# Side-chain requirements of a minibinder against a Selenomonadaceae thioesterase

The target is a thioesterase from Selenomonadaceae, or possibly one domain of it. The binding site comprises an exposed β-strand edge, a neighbouring helix and the surrounding loops.

Target sequence: MPIRVEHRVNFYDTDAMEVVHHANYIRWFEIGRVAYLRRIGITLGALMEAGYVFPITKVGAQFHAPGHFDDDLVIETTATALTRAKMAFSYRILNAAKTVLVTGFSENVFTLRETGHITRLPKAFYEPLEAAMIAEKEGRDIGL

Starting sequence of the 66-residue minibinder: GVRASYDPDRNFLVIDFIDPAEADDPGFPPPWSIPRFAAYDDGDRLFVEVRLGDEVYRFFFPYRPR

Structure prediction before any mutation:
Amino acid sequence: MPIRVEHRVNFYDTDAMEVVHHANYIRWFEIGRVAYLRRIGITLGALMEAGYVFPITKVGAQFHAPGHFDDDLVIETTATALTRAKMAFSYRILNAAKTVLVTGFSENVFTLRETGHITRLPKAFYEPLEAAMIAEKEGRDIGL
Amino acid sequence: GVRASYDPDRNFLVIDFIDPAEADDPGFPPPWSIPRFAAYDDGDRLFVEVRLGDEVYRFFFPYRPR
């Protein structure tokens, strides 16, 4: 099951026609990704304390319909791939009418915080991520 | 460096931050760099700006909003 996060569109997210600026959807993908990790007990803070960061290497977004100021959105996030060195996600952003506004994906890598080099996660971080992806694929709740 | 593509018929934007040929390049963005994005249209074009540390990449695409 995807992780769902609710988000209200603010005025400063929109142009003069009250239409959401394209970049905001990509920033909102990050909200979903962070919520995904937090649900399984892996915060960005804990990763950083252990010496790891999780930068984006690629992002894509297909814009199907416009979002507007004051829309109530749902950000749906699913993990789609995992190796010891990288993780990939897919996203959907829907409005209150359940219209899909944006679909997208990201690819992220694990890097050493101090050097920026791509690295392999220790088992302590990798195994909970792997377990969460198996549970999600089997339709179980992650992080429970 | 940063690469971007946009398909106006599908309204599909892709931004790629890591060229595999540059993955071990000493000029690769510092590890504390967090990419920041701006994307908006000016009526005729979609602007995309990507910031990685001190580097800024700007892209302009034909755009047909609906």
């Amino acid at each position: 099951m995807p992780i769902r996060v609710e988000h209200r569109v603010n005025f400063y997210d929109t142009d003069a026609m009250e239409v959401v600026h394209h970049a905001n959807y990509i920033r909102w993908f990050e909200i979903g990704r962070v919520a995904y990790l937090r649900r399984i007990g892996i915060t960005l803070g804990a990763l950083m304390e252990a010496g790891y960061v999780f930068p984006i290497t690629k992002v894509g977004a297909q814009f199907h319909a416009p979002g507007h100021f004051d829309d109530d959105l749902v950000i749906e996030t699913t993990a789609t791939a995992l190796t010891r060195a990288k993780m990939a996600f897919s996203y959907r952003i829907l409005n209150a009418a359940k219209t899909v506004l944006v679909t997208g994906f990201s690819e992220n890598v694990f890097t050493l915080r101090e050097t920026g080099h791509i690295t392999r996660l220790p088992k302590a971080f990798y195994e909970p991520l792997e377990a969460a992806m198996i549970a999600e694929k089997e339709g179980r709740d992650i992080g429970l | 460096g940063v690469r971007a593509s946009y398909d106006p018929d599908r309204n599909f934007l892709v931004i790629d931050f890591i060229d595999p040929a540059e993955a071990d390049d000493p000029g690769f963005p510092p590890p504390w760099s967090i990419p920041r994005f701006a994307a908006y249209d000016d009526g005729d074009r979609l602007f995309v700006e990507v910031r990685l540390g001190d580097e800024v990449y700007r892209f302009f695409f034909p755009y047909r909003p609906r």

All structures and binding effects described here are computed, and none has been measured. Each step mutates the binder and is compared with the working design, the highest-ranked variant up to that point.

In the starting model, the binder's second strand runs along the target edge. Binder N11, L13, I15 and F17 form backbone hydrogen bonds with target F63, A61, V59 and T57, respectively. On the binder's third strand, F37 and A39 face the target helix that carries H22, A23 and I26.

## The paired strand and adjacent helix

Step 1 combines F17Y, A39Q and Y40E, and the variant ranks far lower. In the working design, binder F17 rests against target I56 and T57, binder A39 meets target H22 and A23, and binder Y40 grazes target H21. The variant cannot be placed reliably, so its contacts are unknown. Added polarity at close-fitting positions is a plausible cause, but no single mutation can be blamed.

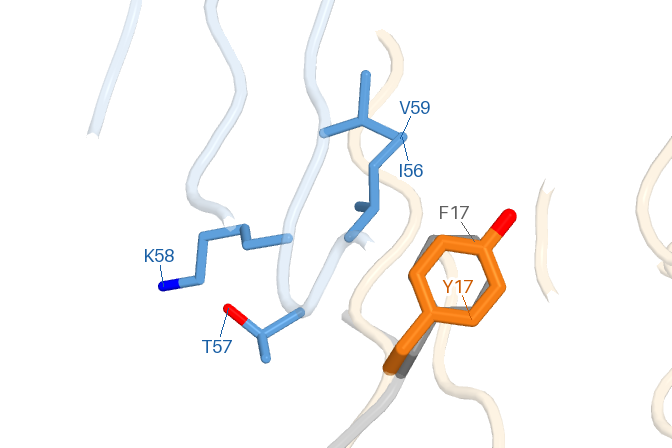
F17Y is shown with target I56, T57, K58 and V59, with the old side chain gray, the new one orange and target residues blue. The close-ups each come from a single predicted structure, whose polar contacts are dashed; the discussion ignores those that don't recur across predictions.

With F12R and A39F in step 2, predicted binding is essentially unchanged, and neither is kept. Binder F12 covers target G60, A61, Q62 and F105, whereas arginine reaches only Q62. Binder F39 extends to target I26 and F63 but loses the backbone hydrogen bond to target H22, which also loses contact with binder Y63. A gain at position 39 may offset a loss at position 12.

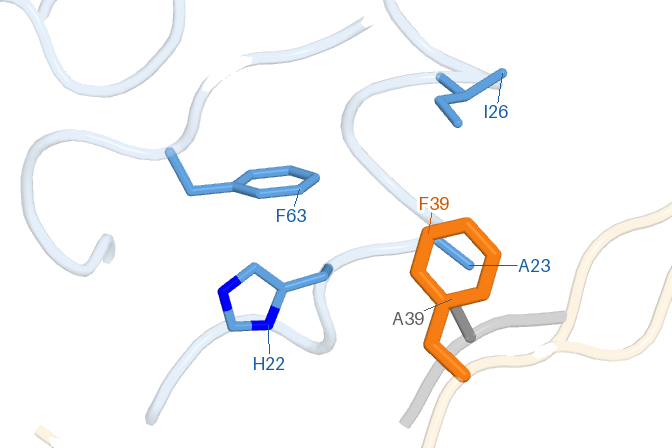
A39F is shown with target H22, A23, I26 and F63.

Step 3 introduces F12Y and L13E, which together rank far worse. No dependable binding geometry emerges. Tyrosine adds a hydroxyl to the ring lying across the target strand, and glutamate brings a charge where the binder backbone pairs with target A61. Either group could be costly to bury without a polar partner.

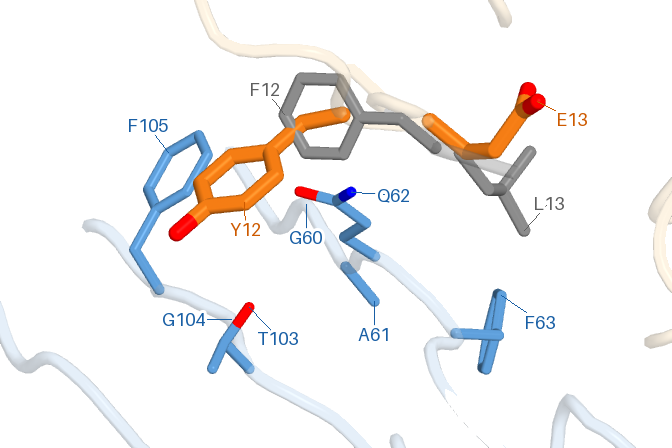
F12Y and L13E appear with target G60, A61, Q62, F63, T103, G104 and F105.

In step 4, L13F, I15M and L46M reduce predicted binding. Beforehand, binder L13 and I15 pair with target A61 and V59, and binder L46, on the fourth strand, touches target H22. The variant's placement is uncertain. All three replacements remain hydrophobic, which suggests that shape matters here, possibly for the binder's own packing.

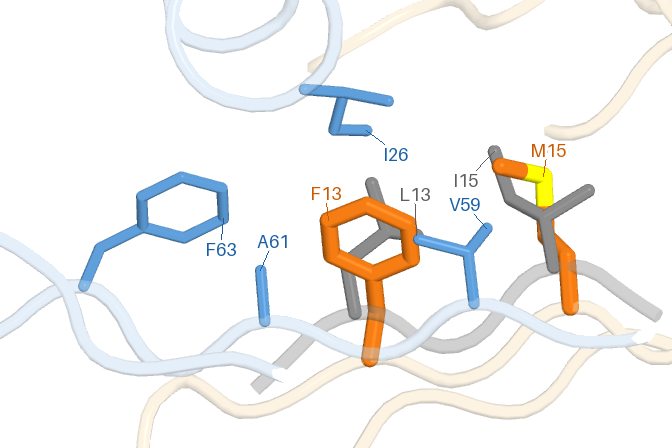
L13F and I15M appear with target I26, V59, A61 and F63.

Step 5, comprising N11I, I15W and F17N, ranks far lower. Isoleucine cannot make the side-chain hydrogen bond from binder N11 to the backbone of target F63. Tryptophan adds bulk opposite target V59, and asparagine removes a hydrophobic surface from target I56 and T57. Any of these could disturb strand pairing, but there is no reliable model of the complex to distinguish them.

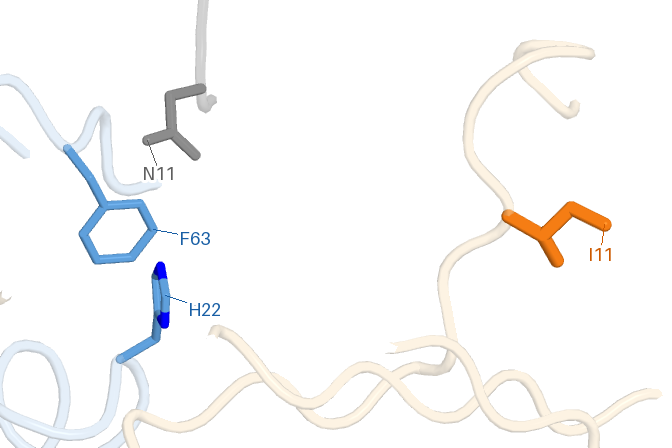
N11I is shown with target H22 and F63, with the variant superimposed on the earlier design's pose.

Step 6 makes the single mutation A39I, which ranks better and enters the working design. Like alanine, isoleucine contacts target H22 and A23, and its larger, branched side chain probably fills the space against the helix more fully. The gain comes despite target H22 losing both its backbone hydrogen bond with this position and its contacts with binder Y63.

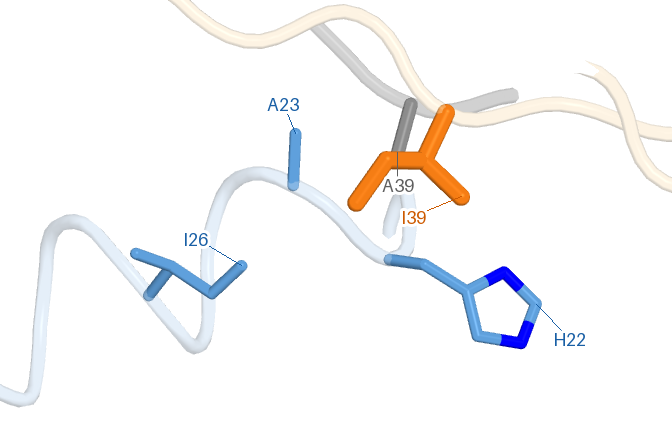
A39I is shown beside target H22, A23 and I26.

N11D, G27D and P29R leave the ranking about level in step 7 and are not retained. Binder D11 keeps the backbone pairing with target F63 but loses the side-chain hydrogen bond. In the binder loop, D27 only brushes target H117, while R29 bonds to the backbone of target T115 and lies against target G116. The binder also shifts, and gains and losses may cancel.

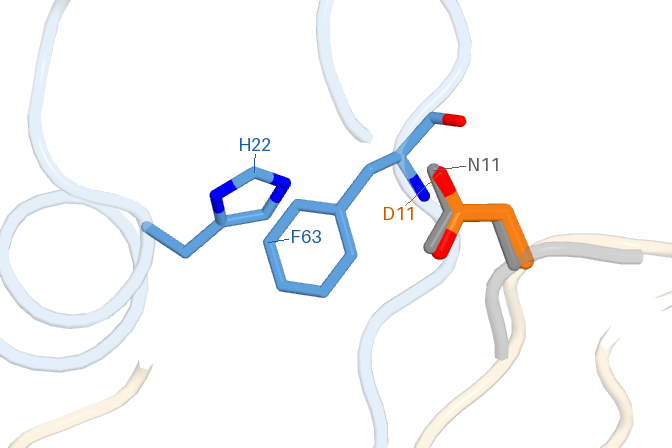
N11D is shown beside target H22 and F63.

Step 8 pairs R10I with I39V and ranks lower. Binder position 10 keeps its backbone hydrogen bond to target Q62, and valine still meets target H22 and A23, so the contacts do not explain the decline. Valine may fill less space at the helix, or isoleucine may suit the loop at position 10 poorly.

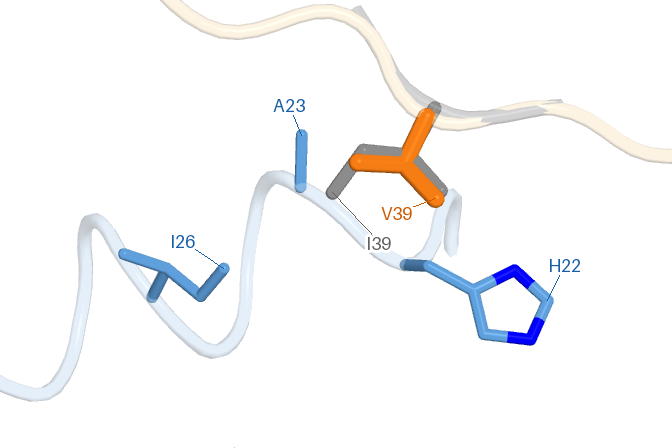
I39V appears with target H22, A23 and I26.

In step 9, F12A, I15M and F37Y rank worse. Binder A12 retains only target Q62 from the patch that phenylalanine covers. Binder M15 adds packing against target V59, and binder Y37 still meets target I26. The binder moves, and its N11 side chain loses the bond to target F63. Removal of the F12 ring is a likely contributor, although it is not isolated here.

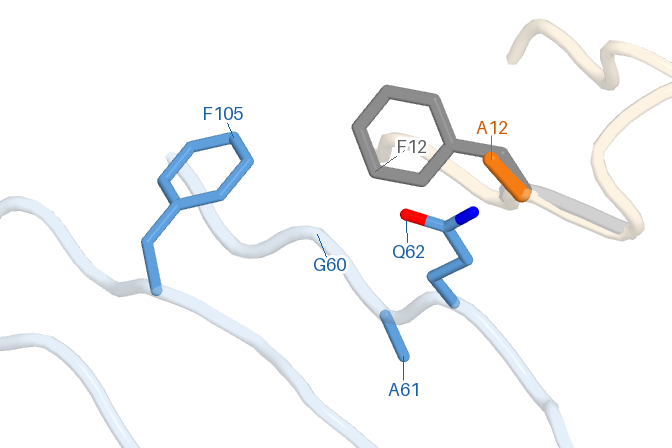
F12A appears with target G60, A61, Q62 and F105.

## The loops and interface rim

Step 10 combines F17L, P29R and P30V; predicted binding improves, and all three are carried forward. Binder L17 preserves the contacts with target I56 and T57. The two prolines make little contact, whereas binder R29 bonds to the backbone of target T115 and meets target G116 and H117. Binder V30 settles against target P55, T111 and I118 and forms a backbone hydrogen bond with target G116.

Replacing proline frees a backbone NH and relaxes the chain's geometry, which may let the two loops pair. P29R also occurs in step 7 without a net gain, so the accompanying mutations appear to matter.

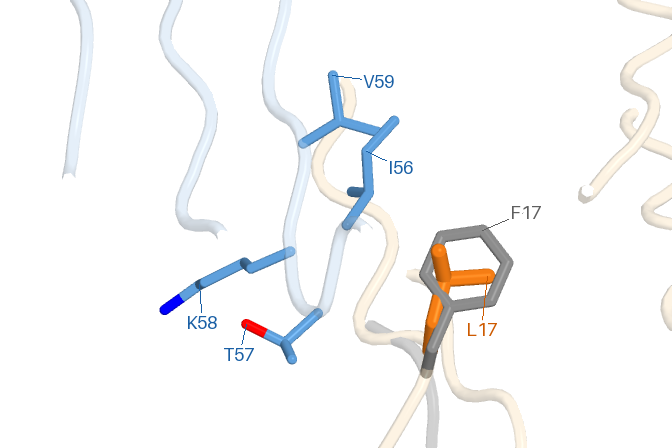
F17L is shown with target I56, T57, K58 and V59.

E22F, in step 11, leaves predicted binding about the same and is not adopted. Binder E22, in the first helix, makes only glancing contact with target I118, and phenylalanine finds no lasting partner. A large hydrophobic group seems to add little where it has no target surface to cover.

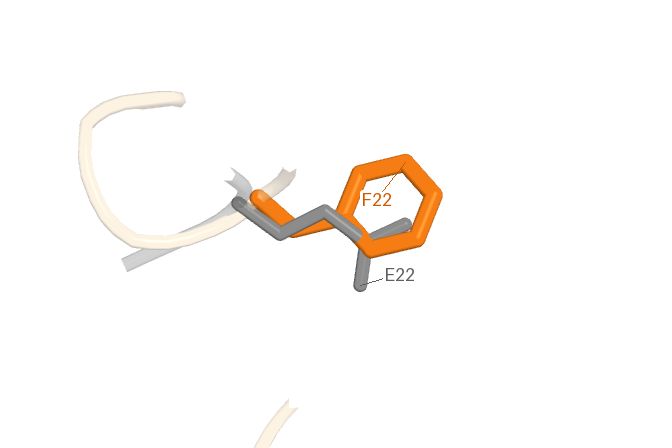
E22F is shown with no target residue near enough to draw.

Step 12 introduces D41P, which ranks higher and joins the working design. Aspartate at this third-strand position scarcely reaches target H22, while proline sits against it. The nonpolar ring may suit the histidine surface, and it may also steady the local backbone.

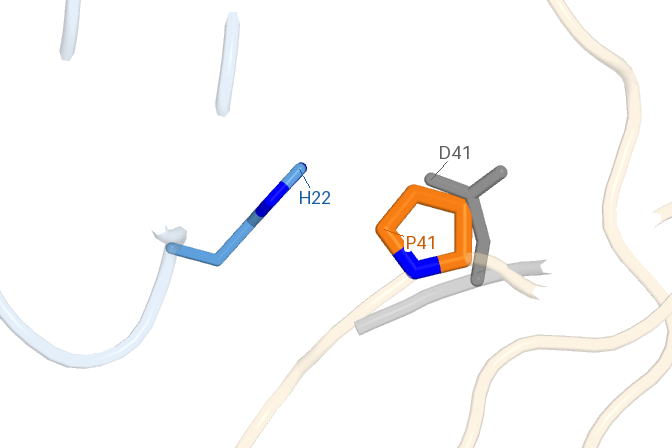
D41P is shown beside target H22.

With R10K and F28A in step 13, the design ranks better, and both are kept. Binder K10 preserves the positive charge and the backbone bond to target Q62. Binder F28 only skims target G116, H117 and I118, but alanine pairs its backbone with that of I118. Binder G27 gains a hydrogen bond to target H117, although binder V30 loses target T111. The smaller residue plausibly lets the loops approach more closely, but a contribution from R10K cannot be excluded.

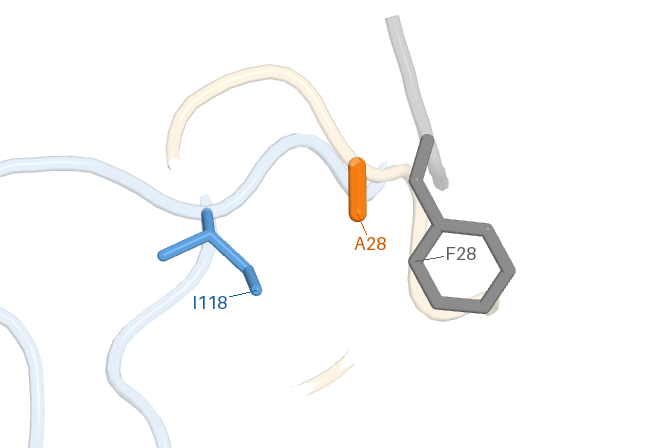
F28A is shown beside target I118.

In step 14, V30Q reduces predicted binding. Glutamine keeps neither valine's packing against target P55 and I118 nor its backbone bond with target G116. Nearby, binder G27 loses its bond to target H117, and binder R29 parts from target G116. A long polar side chain appears ill suited to this nonpolar patch, with effects that spread along the loop.

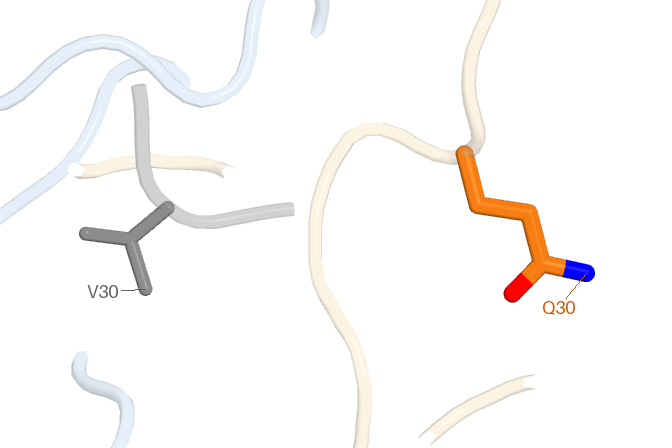
V30Q is shown with the old binder superimposed on the new pose and no target residue close enough to draw.

## Side chains across the strand, helix and loop contacts

Step 15 makes I15V, which ranks about equally, so isoleucine stays. Both residues form the backbone hydrogen bond with target V59. Both are also β-branched and well suited to strands, which probably explains the tolerance.

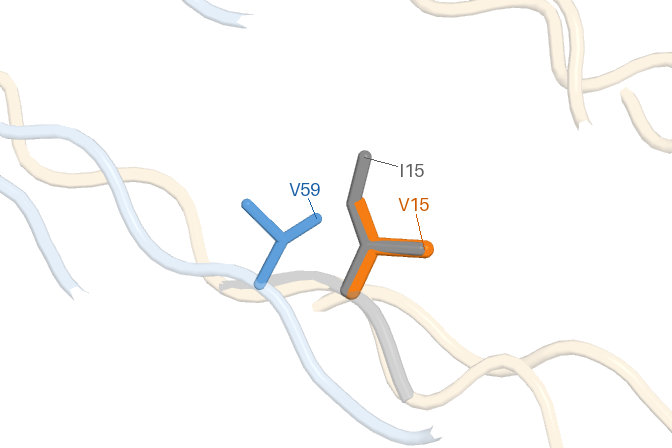
I15V appears with target V59.

F37L and I39L together rank lower in step 16. Binder F37 spans target I26 and V59, whereas leucine reaches only I26. Binder L39 keeps target H22 and A23 and adds target F63. The lost aromatic bridge between helix and strand, or the altered branching at position 39, may outweigh the new contact.

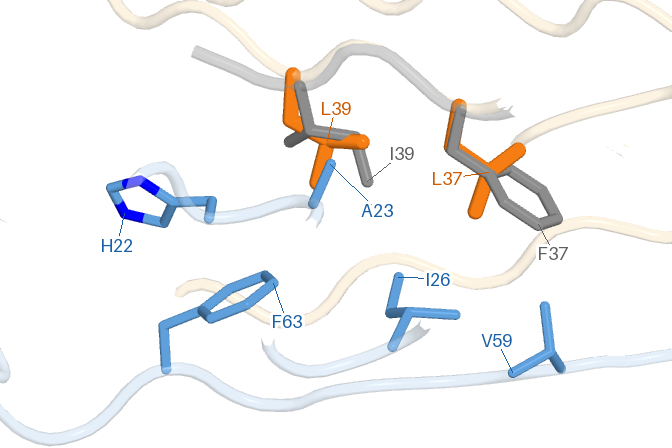
I39L and F37L appear with target H22, A23, I26, V59 and F63.

Step 17 applies R29P, restoring the starting residue, and predicted binding is reduced. Proline touches target G116 and H117, and binder V30 gains target V109 and T111, but the hydrogen bond to the backbone of target T115 disappears. This single mutation shows that arginine is preferred in the present loop, probably for that bond or for its less constrained backbone.

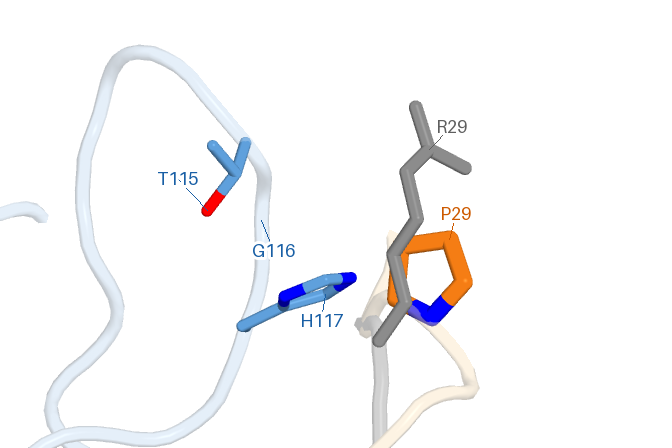
R29P is shown with target T115, G116 and H117.

Step 18 combines D16L, A23I and V30S, and the result ranks worse. Binder L16 still touches target K58 but cannot form aspartate's salt bridge. In the binder helix, I23 adds target K86 and I118 to the existing contact with target T57. Binder S30 keeps the backbone bond to target G116 but gives up target P55 and I118, and binder W32 also leaves P55. The lost charge pairing and loop packing may both contribute.

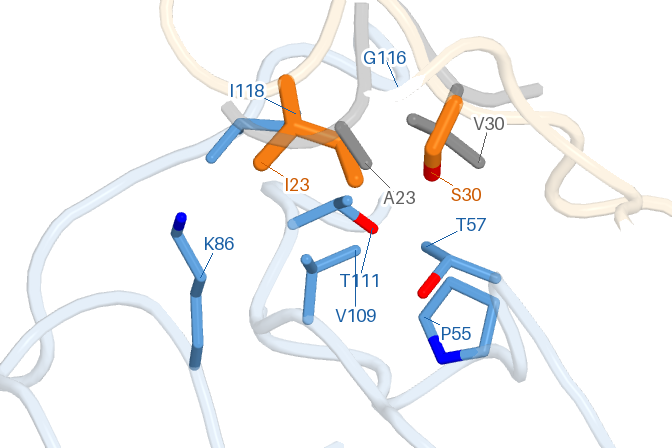
V30S and A23I are shown with target P55, T57, K86, V109, T111, G116 and I118.

In step 19, F12R alone ranks far lower. The contacts with target G60, A61, Q62 and F105 vanish, arginine finds no stable replacement, and the binder shifts. A flexible, charged side chain seems a poor substitute for a flat ring over the surface left open by glycine. The neutral result of step 2 may therefore reflect compensation by A39F, although the two backgrounds also differ elsewhere.

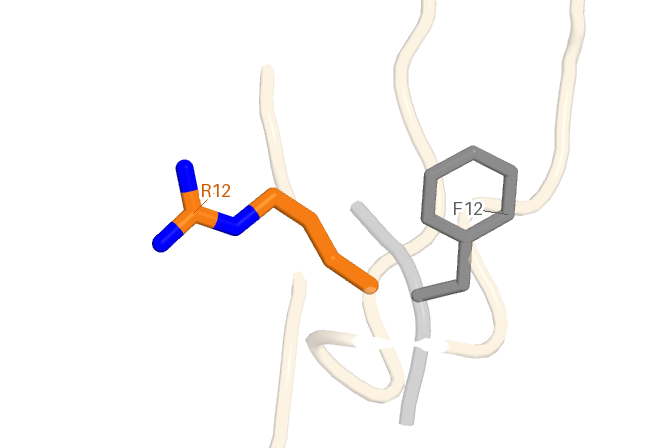
F12R is shown with the old binder superimposed on the new pose and no target residue within drawing range.

## The interface as a whole

The best design is the one from step 13, which ranks far higher than the start and has a confidently predicted interface. It carries R10K, F17L, F28A, P29R, P30V, A39I and D41P.

Final sequence: GVRASYDPDKNFLVIDLIDPAEADDPGARVPWSIPRFAIYPDGDRLFVEVRLGDEVYRFFFPYRPR

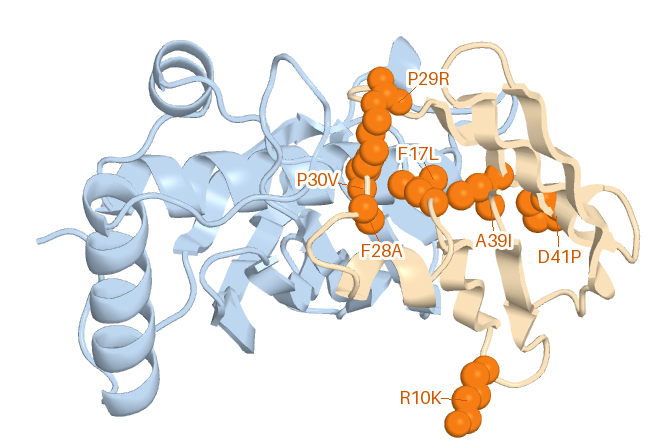
The final complex is shown with the target pale blue, the binder pale orange and side chains that differ from the start as orange spheres.

The predictions favour a binder strand paired with the target edge from T57 to F63, with phenylalanine at binder position 12 covering target G60 and F105. Binder position 15 accepts isoleucine or valine, and phenylalanine and leucine make the same contacts at position 17. Binder N11 and D16 supply polar links to target F63 and K58, though neither is tested alone.

At the target helix, the favoured binder residues are nonpolar: isoleucine at 39 against target H22 and A23, proline at 41 against H22 and, less certainly, phenylalanine at 37 between target I26 and V59. Along the target loop from T115 to I118, the models favour close backbone pairing, with a small residue at binder position 28, arginine at 29 and a compact hydrophobic residue such as valine at 30.

The predictions argue against arginine at binder position 12, proline at 29 and polar side chains at 30. They also disfavour combinations that put bulkier or polar residues at binder positions 13, 15 and 17. Touching more target residues does not by itself improve predicted binding, particularly when established packing or hydrogen bonds are given up in exchange.